The target is a DNA-binding MarR family transcriptional regulator from Frigoribacterium.

Target sequence: MTTPTLSTRPRHMTRSNTAPDPTPAAAPSLDGGAGHDAGVGPDSVTGFMQAFGVAQMRAETLMKIVAADHGIGVSDLRALYFVHGGTDVTPRELAAYLDLSSGSVTSLVDRMTDAGFLDRAAHPSDRRSSVLVIAPDGVALIEGEIGYYLEVFDGLASRPELAVVTTALAELATSMTRHAAARSAGTSSASA

Starting minibinder sequence: MSAEEVYRLFNRQAYIIMKLFIKVYTRRLEKYKDDPEARELLERLEEMRKLVEEAEREEGDEDVVLELEKRLAPVLIDTARFLRRQ

Predicted structure:
Amino acid sequence: MTTPTLSTRPRHMTRSNTAPDPTPAAAPSLDGGAGHDAGVGPDSVTGFMQAFGVAQMRAETLMKIVAADHGIGVSDLRALYFVHGGTDVTPRELAAYLDLSSGSVTSLVDRMTDAGFLDRAAHPSDRRSSVLVIAPDGVALIEGEIGYYLEVFDGLASRPELAVVTTALAELATSMTRHAAARSAGTSSASA
Amino acid sequence: MSAEEVYRLFNRQAYIIMKLFIKVYTRRLEKYKDDPEARELLERLEEMRKLVEEAEREEGDEDVVLELEKRLAPVLIDTARFLRRQ
């Protein structure tokens, strides 16, 4: 059927223009750095990993609080983000995105429709399917909460480091995608 | 999940987030559109919106996503800095 196009292209790292200067400075204090321990000892990656972990846990908790303030669950809130940012989203796609059964998604959509956040529409060319559309109250909820998160981050807006950190996070997210895909391809059913 | 399903899911997440931020910042800048700096930022956001939507339609892979995120980042940062000064 479909050819598994699973491998990503490696990062286009080229070494042709990386000629490190072996003697950049006679500054004596610069050689006191940590050894080149692969995966051992403290380094800037370990500190970043710890900070990322705290931020991740804080973001998860904050999302639960935000959802509860609107009288919905976290999966309900994630559904609104997905439908609002997506195009012609079907309940099947939503179920796959949320990692929920079709029955659970049906219950979610019913609940969100009753609350005025989502609507169903018939697909014009396939009567066996429907699409989910965000209702006006759902738009107000999601765009208001994005505005709230912008205020949460506002204190960082003037930091000169922000461009570098943003790029690093994007590269980390791509690395996580690549590693998750590799792990899923290699996952054995022997884990039980 | 298969590896293909992981890539499809994660790339979709990235496109959704990029579009949401472009929408929100575009709306916030509109009240300052008489300011030449705000107009330049609006043009940069519109250019990014078109690139993201085209990449999404062409099902761009994670390398395309990363390139777009890197190009969008300075626009978002510059916009946030402009808005903070207002």
């Amino acid at each position: 059927m479909t050819t598994p196009t699973l491998s990503t292209r490696p990062r286009h790292m080229t070494r042709s223009n990386t000629a490190p200067d072996p003697t950049p400075a006679a500054a004596p204090s610069l050689d006191g750095g940590a050894g080149h321990d692969a995966g051992v000892g403290p380094d800037s990656v370990t500190g970043f990993m710890q900070a990322f972990g705290v931020a991740q846990m804080r973001a998860e908790t904050l999302m639960k609080i935000v959802a509860a303030d609107h009288g919905i669950g976290v999966s309900d809130l994630r559904a609104l983000y997905f439908v609002h940012g997506g195009t012609d989203v079907t309940p099947r796609e939503l179920a796959a995105y949320l990692d929920l059964s079709s029955g659970s998604v049906t219950s979610l959509v019913d609940r969100m429709t009753d609350a005025g956040f989502l609507d169903r529409a018939a697909h014009p060319s396939d009567r066996r399917s429907s699409v989910l559309v965000i209702a006006p109250d759902g738009v107000a909820l999601i765009e208001g909460e994005i505005g709230y998160y912008l205020e949460v981050f506002d204190g960082l807006a003037s930091r000169p480091e922000l461009a570098v950190v943003t790029t690093a996070l994007a590269e980390l997210a791509t690395s996580m995608t690549r590693h998750a895909a590799a792990r899923s391809a290699g996952t054995s059913s022997a884990s039980a | 999940m298969s590896a293909e399903e992981v890539y499809r899911l994660f790339n979709r997440q990235a496109y959704i987030i990029m579009k949401l931020f472009i929408k929100v910042y575009t709306r916030r800048l509109e009240k300052y559109k008489d300011d030449p700096e705000a107009r330049e930022l609006l043009e940069r956001l519109e250019e990014m919106r078109k690139l993201v939507e085209e990449a999404e339609r062409e099902e761009g892979d994670e390398d395309v996503v990363l390139e777009l995120e890197k190009r969008l980042a300075p626009v978002l940062i510059d916009t946030a800095r402009f808005l903070r000064r207002q």

All structures and binding effects described here are predicted by computation, not measured in a lab.

Is the I77Y variant predicted to bind the target worse than the starting design, our first incumbent? No, it is about equivalent. On the binder's third helix, I77 rests against the target's L162 and A163, whereas tyrosine only grazes target T166. Binder Q13 and L66 lose some packing too, so the interface seems to have contacts to spare. The edit is not kept.

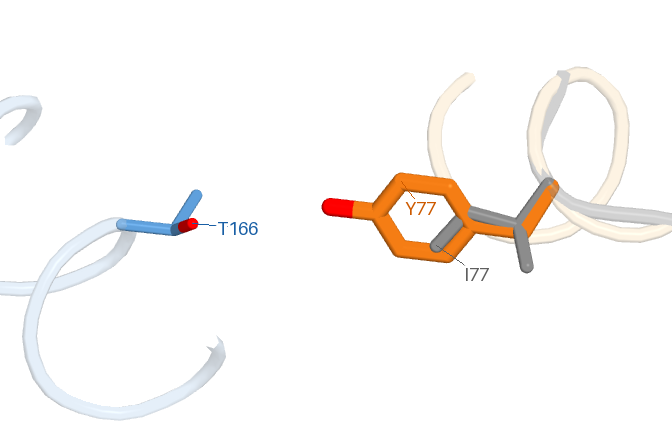
I77Y near target T166, with the old binder laid onto the new pose, the old side chain in gray, the new one in orange and the target in blue. These views use one predicted model apiece and draw its polar contacts as dashes; the description keeps to bonds found in a majority of the models.

Does A3K/E62D/K70M retain, exceed or fall short of the incumbent's predicted binding? It retains it. On the binder's first helix, K3 keeps alanine's contact with target A181 and adds A185. On the third, D62 stays against target T174 and forms a salt bridge with R178, while M70 gives up lysine's bridge to target E171 and only brushes T167. Gains and losses may cancel, and the incumbent stays.

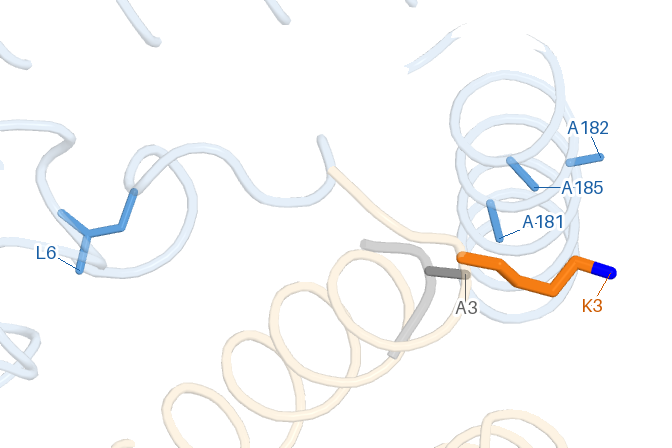
A3K with target L6, A181, A182 and A185.

Is it true that R81Y would impair recognition of the target? No, predicted recognition holds steady. Binder R81, on the third helix, hydrogen-bonds to the target backbone at A157 and R159, and tyrosine finds no lasting partner. Those bonds apparently add little here, perhaps because water can satisfy the same groups. The arginine remains.

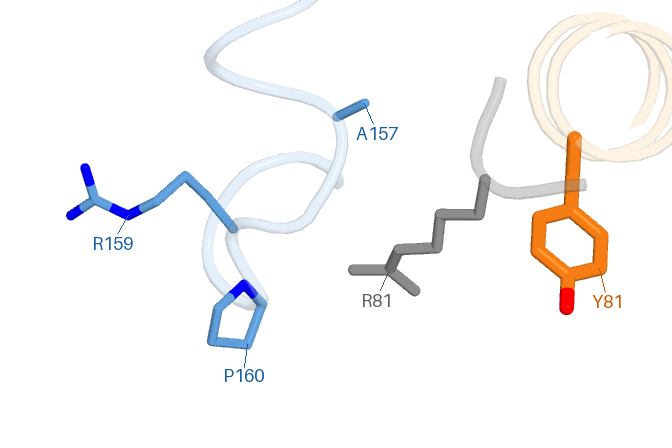
R81Y beside target A157, R159 and P160.

If you tried S2H/A3I/L20W, what would you expect for binding? The prediction is a decline. H2 loses serine's faint touch on target S184, and I3 meets target A181 as alanine does. On the first helix, L20 nestles among the target's Y81, H84, G85 and I146. Tryptophan loses G85 but adds hydrogen bonds to H84 and the backbone of Y81. Binder E69 and K70 lose packing on the third helix, suggesting that the bulky ring may unsettle the wider fit, though its effect is not isolated. All three edits are dropped.

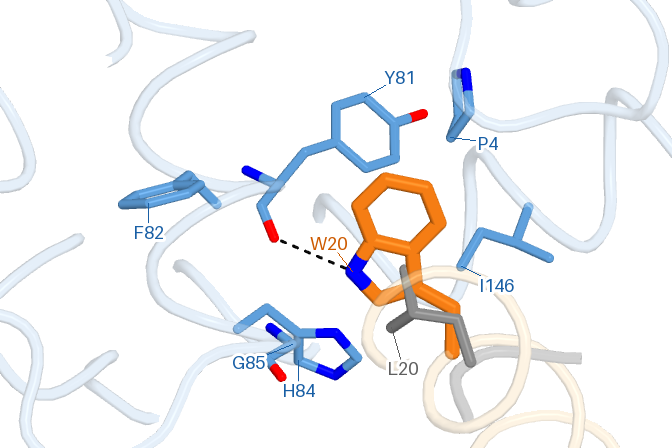
L20W among target Y81, F82, H84, G85 and I146.

Is the R84L variant worse at binding than the incumbent? No, it is predicted to be far better. Near the end of the binder's third helix, arginine lies against target A157, while leucine settles onto target L150 and D154. Binder L83 also reaches L150, binder R28 gains a hydrogen bond to the backbone of target E143, and binder K19 trades its hydrogen bond to target G85 for packing. A likely explanation is that leucine helps bury the hydrophobic surface around L150 better than a long, charged side chain can. This variant becomes the incumbent.

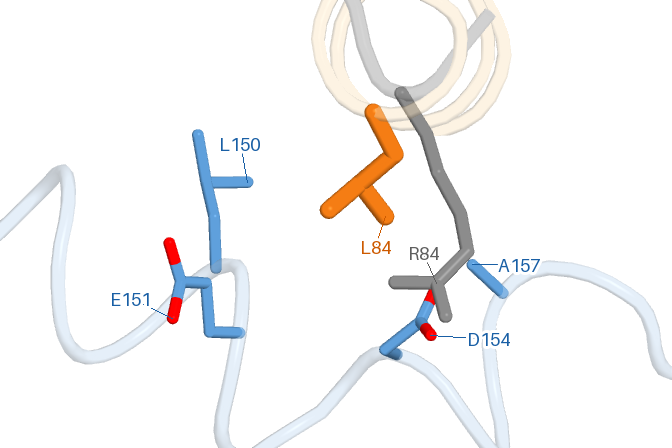
R84L with target L150, E151, D154 and A157, the old binder laid onto the new pose.

Does Y7R/F10L/Y25M match, beat or trail the new incumbent? It matches it in predicted binding. Each of these first-helix positions loses an aromatic ring and some reach. R7 keeps target A181 but lets go of T177 and R178, L10 keeps target T177 but not A180, and M25 leaves target L150 to skim I146. The rings appear dispensable in this combination, but replacing them brings no advantage, so they stay.

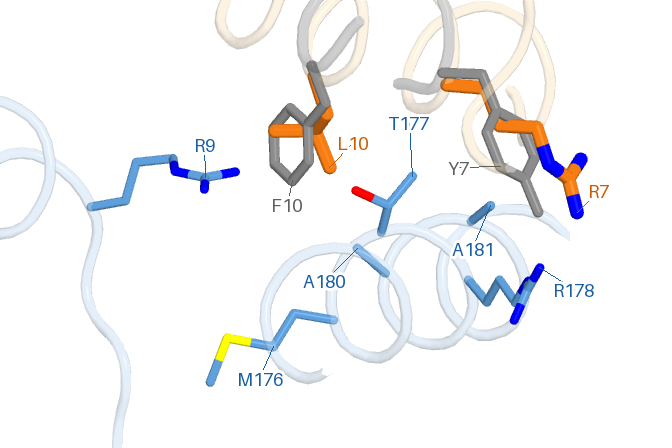
Y7R and F10L facing target T177, R178, A180 and A181.

Would R12P/L20S/A73K impair recognition of the target? Yes, predicted recognition is severely impaired. In the incumbent, R12 forms a salt bridge with target E93, L20 sits against target Y81, H84 and G85, and A73 on the third helix meets target T166. The variant cannot be placed reliably, so there are no new contacts to read. Proline could disrupt the first helix, serine removes hydrophobic bulk, and lysine may crowd a close approach. Any of these could be responsible, and none is carried forward.

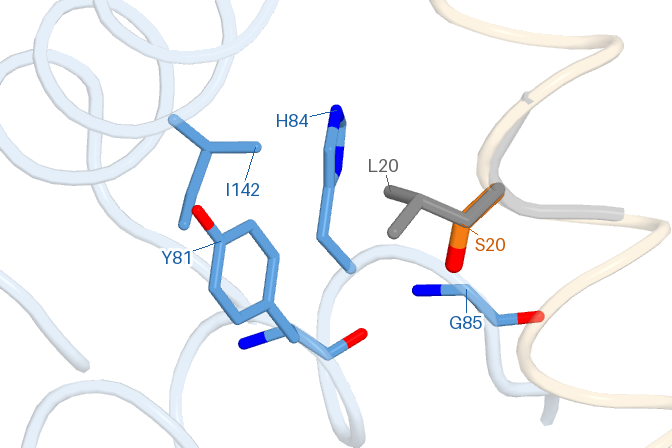
L20S with target Y81, H84, G85 and I142, the variant laid onto the earlier design's pose.

What would you anticipate from E62Q/K70Y/A73T, all on the third helix? A large decline in predicted binding. Q62 loses glutamate's hold on target T174 and R178. Y70 stays on target T167 but replaces the salt bridge to E171 with a hydrogen bond, and T73 touches target A163 as well as T166. Binder D63 also loses its bridge to target R178. Losing these charge pairs together may be costly, or branched threonine may fit poorly where alanine sits. The incumbent is unchanged.

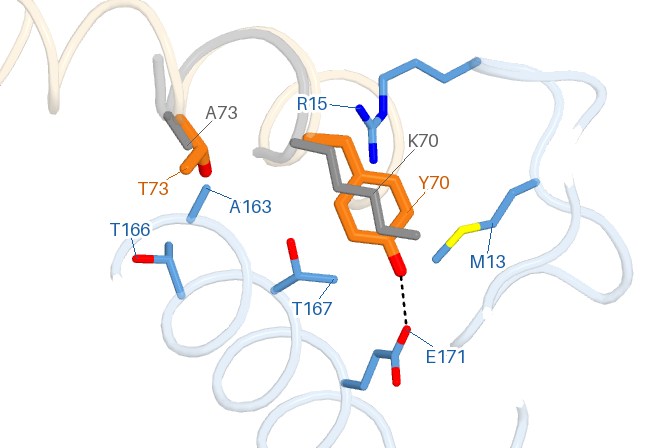
K70Y and A73T opposite target A163, T166, T167 and E171.

Is Y7Q/I16T/L84M predicted to bind worse than the incumbent? Yes, it is. Of tyrosine's target partners, Q7 keeps only A181. On the first helix, T16 keeps target F82 but loses G85 and G86. M84 still covers target L150 and D154, although binder L83 slips off L150. Similar losses at binder positions 7 and 83 are tolerated in Y7R/F10L/Y25M, so the contacts point to no clear cause. These edits are set aside.

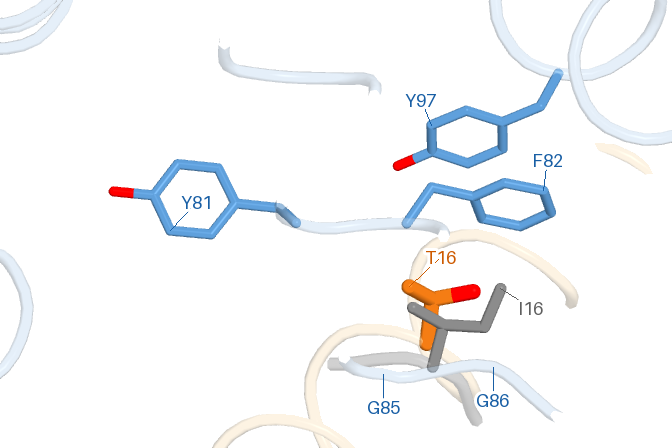
I16T near target Y81, F82, G85, G86 and Y97.

Does Q13E/I16A/R28F retain, exceed or fall short of the incumbent's predicted binding? It exceeds it. All three edits lie on the first helix. E13 rests on target Y97 as glutamine does, and A16 keeps target F82 while giving up G85 and G86. F28 exchanges arginine's hydrogen bond to the backbone of target E143 for broad packing across E143, I146, G147 and L150. The ring plausibly extends the hydrophobic cluster that binder L83 and L84 form around target L150, though its share cannot be separated from the other edits. All three join R84L in the new incumbent.

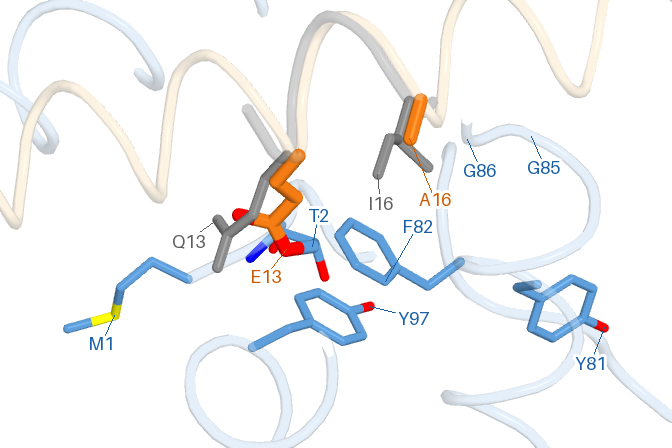
I16A and Q13E with target Y81, F82, G85, G86 and Y97.

Is it true that M1P/E56D/E62I would impair recognition? No, modelled recognition is steady. Where the binder's M1 only brushes target S184 and S188, P1 makes a backbone hydrogen bond to S184. On the second helix, D56 is as marginal a neighbor of target T87 as glutamate is. I62 gives up the salt bridge to target R178 but lies against T174, T177 and R178, which may compensate. The incumbent stays.

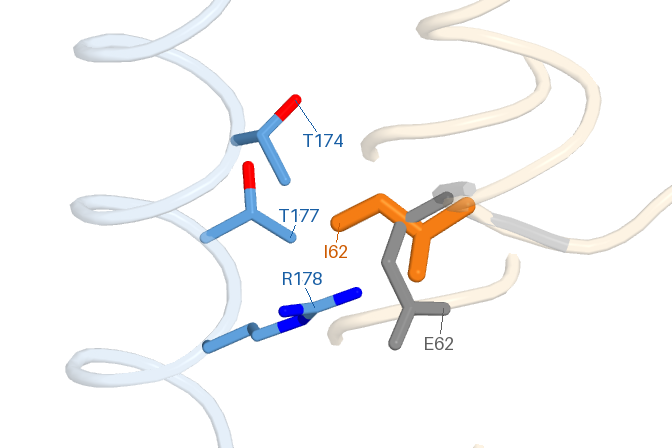
E62I against target T174, T177 and R178.

If you tried E69Q, what outcome would you anticipate? Essentially no change in predicted binding. Glutamate and glutamine are similar in shape, and both reach from the third helix to target A170. That contact presumably has no use for a charge. The edit is not adopted.

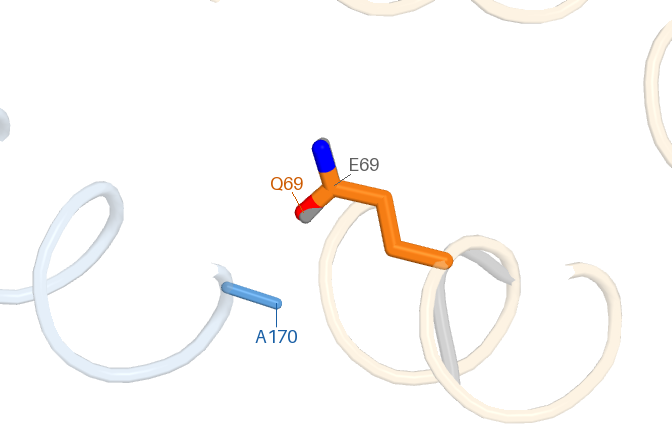
E69Q next to target A170.

Is E62I on its own worse at binding than the incumbent? No, the two are predicted to be equivalent. Isoleucine keeps the contact with target T174, adds T177 and loses the salt bridge to R178. The bridge therefore looks replaceable, perhaps because the threonines' methyl groups suit a nonpolar neighbor. The binder keeps E62.

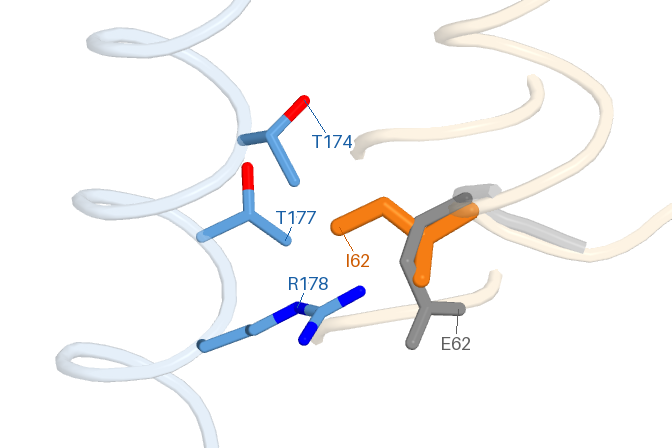
The single edit E62I with target T174, T177 and R178.

Does K23L keep, improve or weaken the incumbent's predicted binding? It keeps it. On the first helix, K23 both leans on target H84 and hydrogen-bonds to its backbone. Leucine preserves only the packing, which suggests that the hydrogen bond contributes little. The lysine stays.

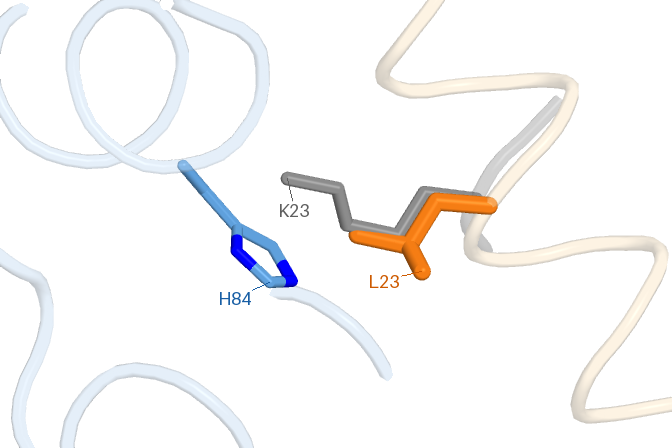
K23L beside target H84.

Would L66A impair recognition of the target? Yes, predicted recognition suffers. L66 projects from the third helix onto target A170, E171 and T174, and alanine makes no stable contact. Its neighbors let go as well: binder E62 loses target T174 and R178, and binder E69 loses target A170. This single edit suggests that leucine's bulk anchors the whole stretch, and L66 is retained.

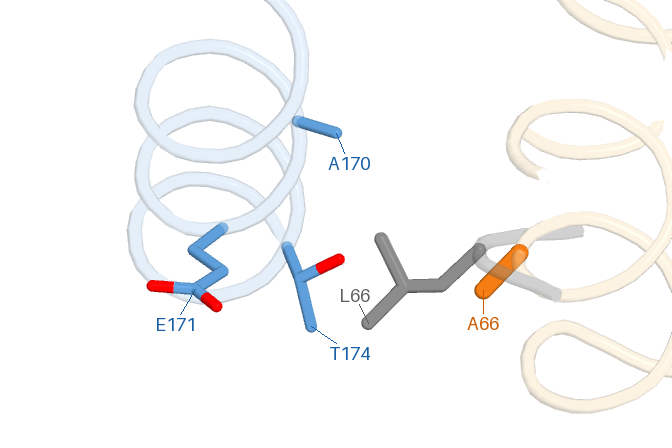
L66A opposite target A170, E171 and T174.

What would you expect F10M to do to binding? Essentially nothing, according to the prediction. Methionine preserves this first-helix position's packing against target T177 and A180 but loses the target's M1, and the binder shifts its pose. As with the earlier leucine here, a nonaromatic hydrophobic side chain seems adequate. The incumbent stands.

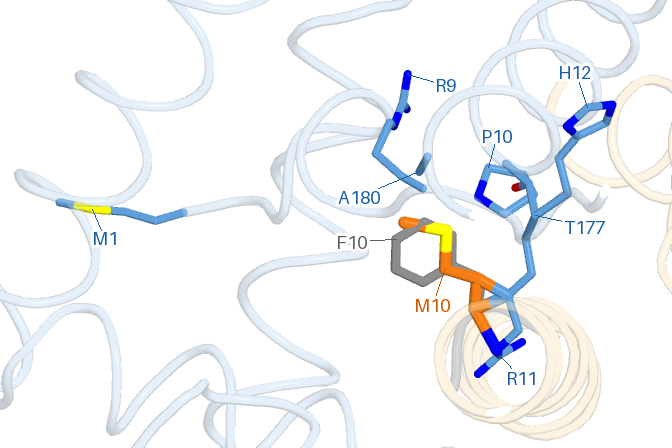
F10M with target M1, R9, T177 and A180.

Is the K19R variant predicted to bind worse than the incumbent? No, it is about the same. From the first helix, both side chains touch target G85 and hydrogen-bond to T87, and arginine adds a bond to the backbone of G85. Nearby, binder F21 takes over target I146 from binder L20, and binder K23 loses its packing with target H84. This looks like an even exchange, and the edit is left out.

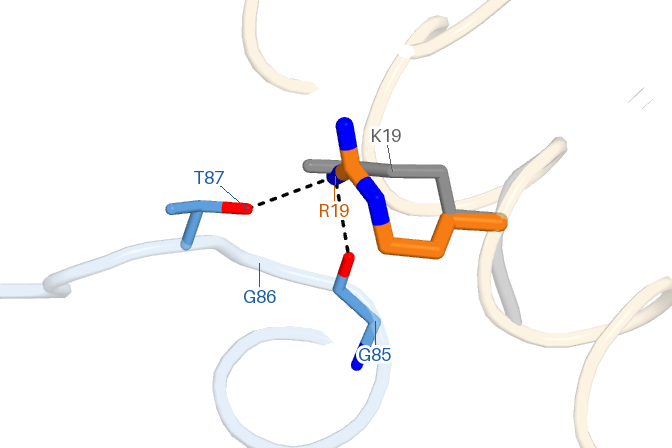
K19R near target G85, G86 and T87.

Does L20M retain, exceed or fall short of the incumbent's computed binding? It retains it. Methionine keeps target Y81 and H84 and reaches I142 in place of G85 and I146. Binder F21 replaces binder F28 on target I146, while binder E13 and K19 gain hydrogen bonds to target Y97 and G85 respectively. A flexible hydrophobic residue close to leucine's size seems to fit this site, but offers no gain, so L20 stays.

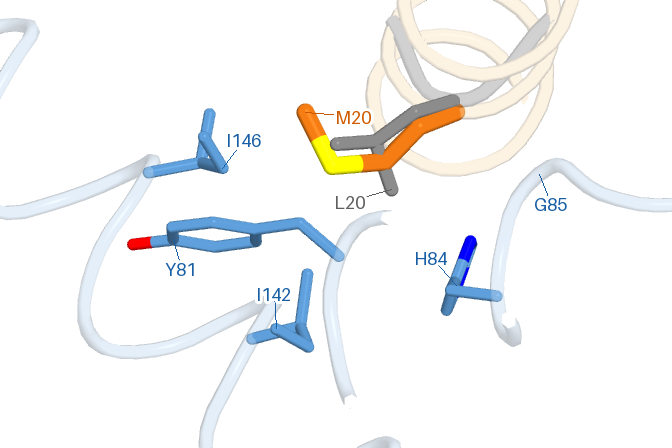
L20M among target Y81, H84, G85, I142 and I146.

The best design overall carries Q13E/I16A/R28F/R84L and is predicted to bind far better than the starting design.

Final sequence: MSAEEVYRLFNREAYAIMKLFIKVYTRFLEKYKDDPEARELLERLEEMRKLVEEAEREEGDEDVVLELEKRLAPVLIDTARFLLRQ

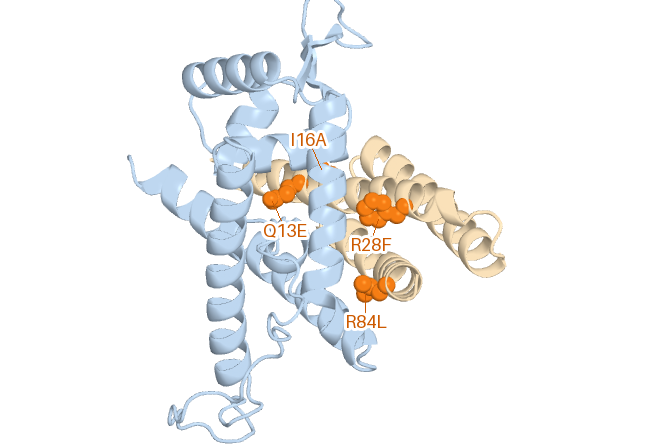
The whole final complex, with the target in pale blue, the binder in pale orange and the side chains that differ from the start as orange spheres.

The predictions favor a binder that lays its first and third helices on the target and covers the patch around target L150 with hydrophobic side chains. Leucine at binder position 84 has the strongest support, since it brings a large predicted gain on its own. Phenylalanine at 28 reaches the same patch and is favored in company with glutamate at 13 and alanine at 16. Elsewhere, the predictions favor leucine at 66, against target A170, E171 and T174, and a medium-sized hydrophobic residue, leucine or methionine, at 20, against target Y81 and H84.

The clearest things to avoid in the binder are arginine at 84 and alanine at 66. Tryptophan or serine at 20, proline at 12, and lysine or threonine in place of the small alanine at 73 also deserve caution, though each appears only alongside other edits. Individual polar contacts from binder positions 23, 62, 70 and 81 can be given up at little predicted cost. The variant that loses its salt bridges to both target E171 and R178 fares much worse, however, so the predictions lean toward keeping some charge pairing beside the hydrophobic anchors.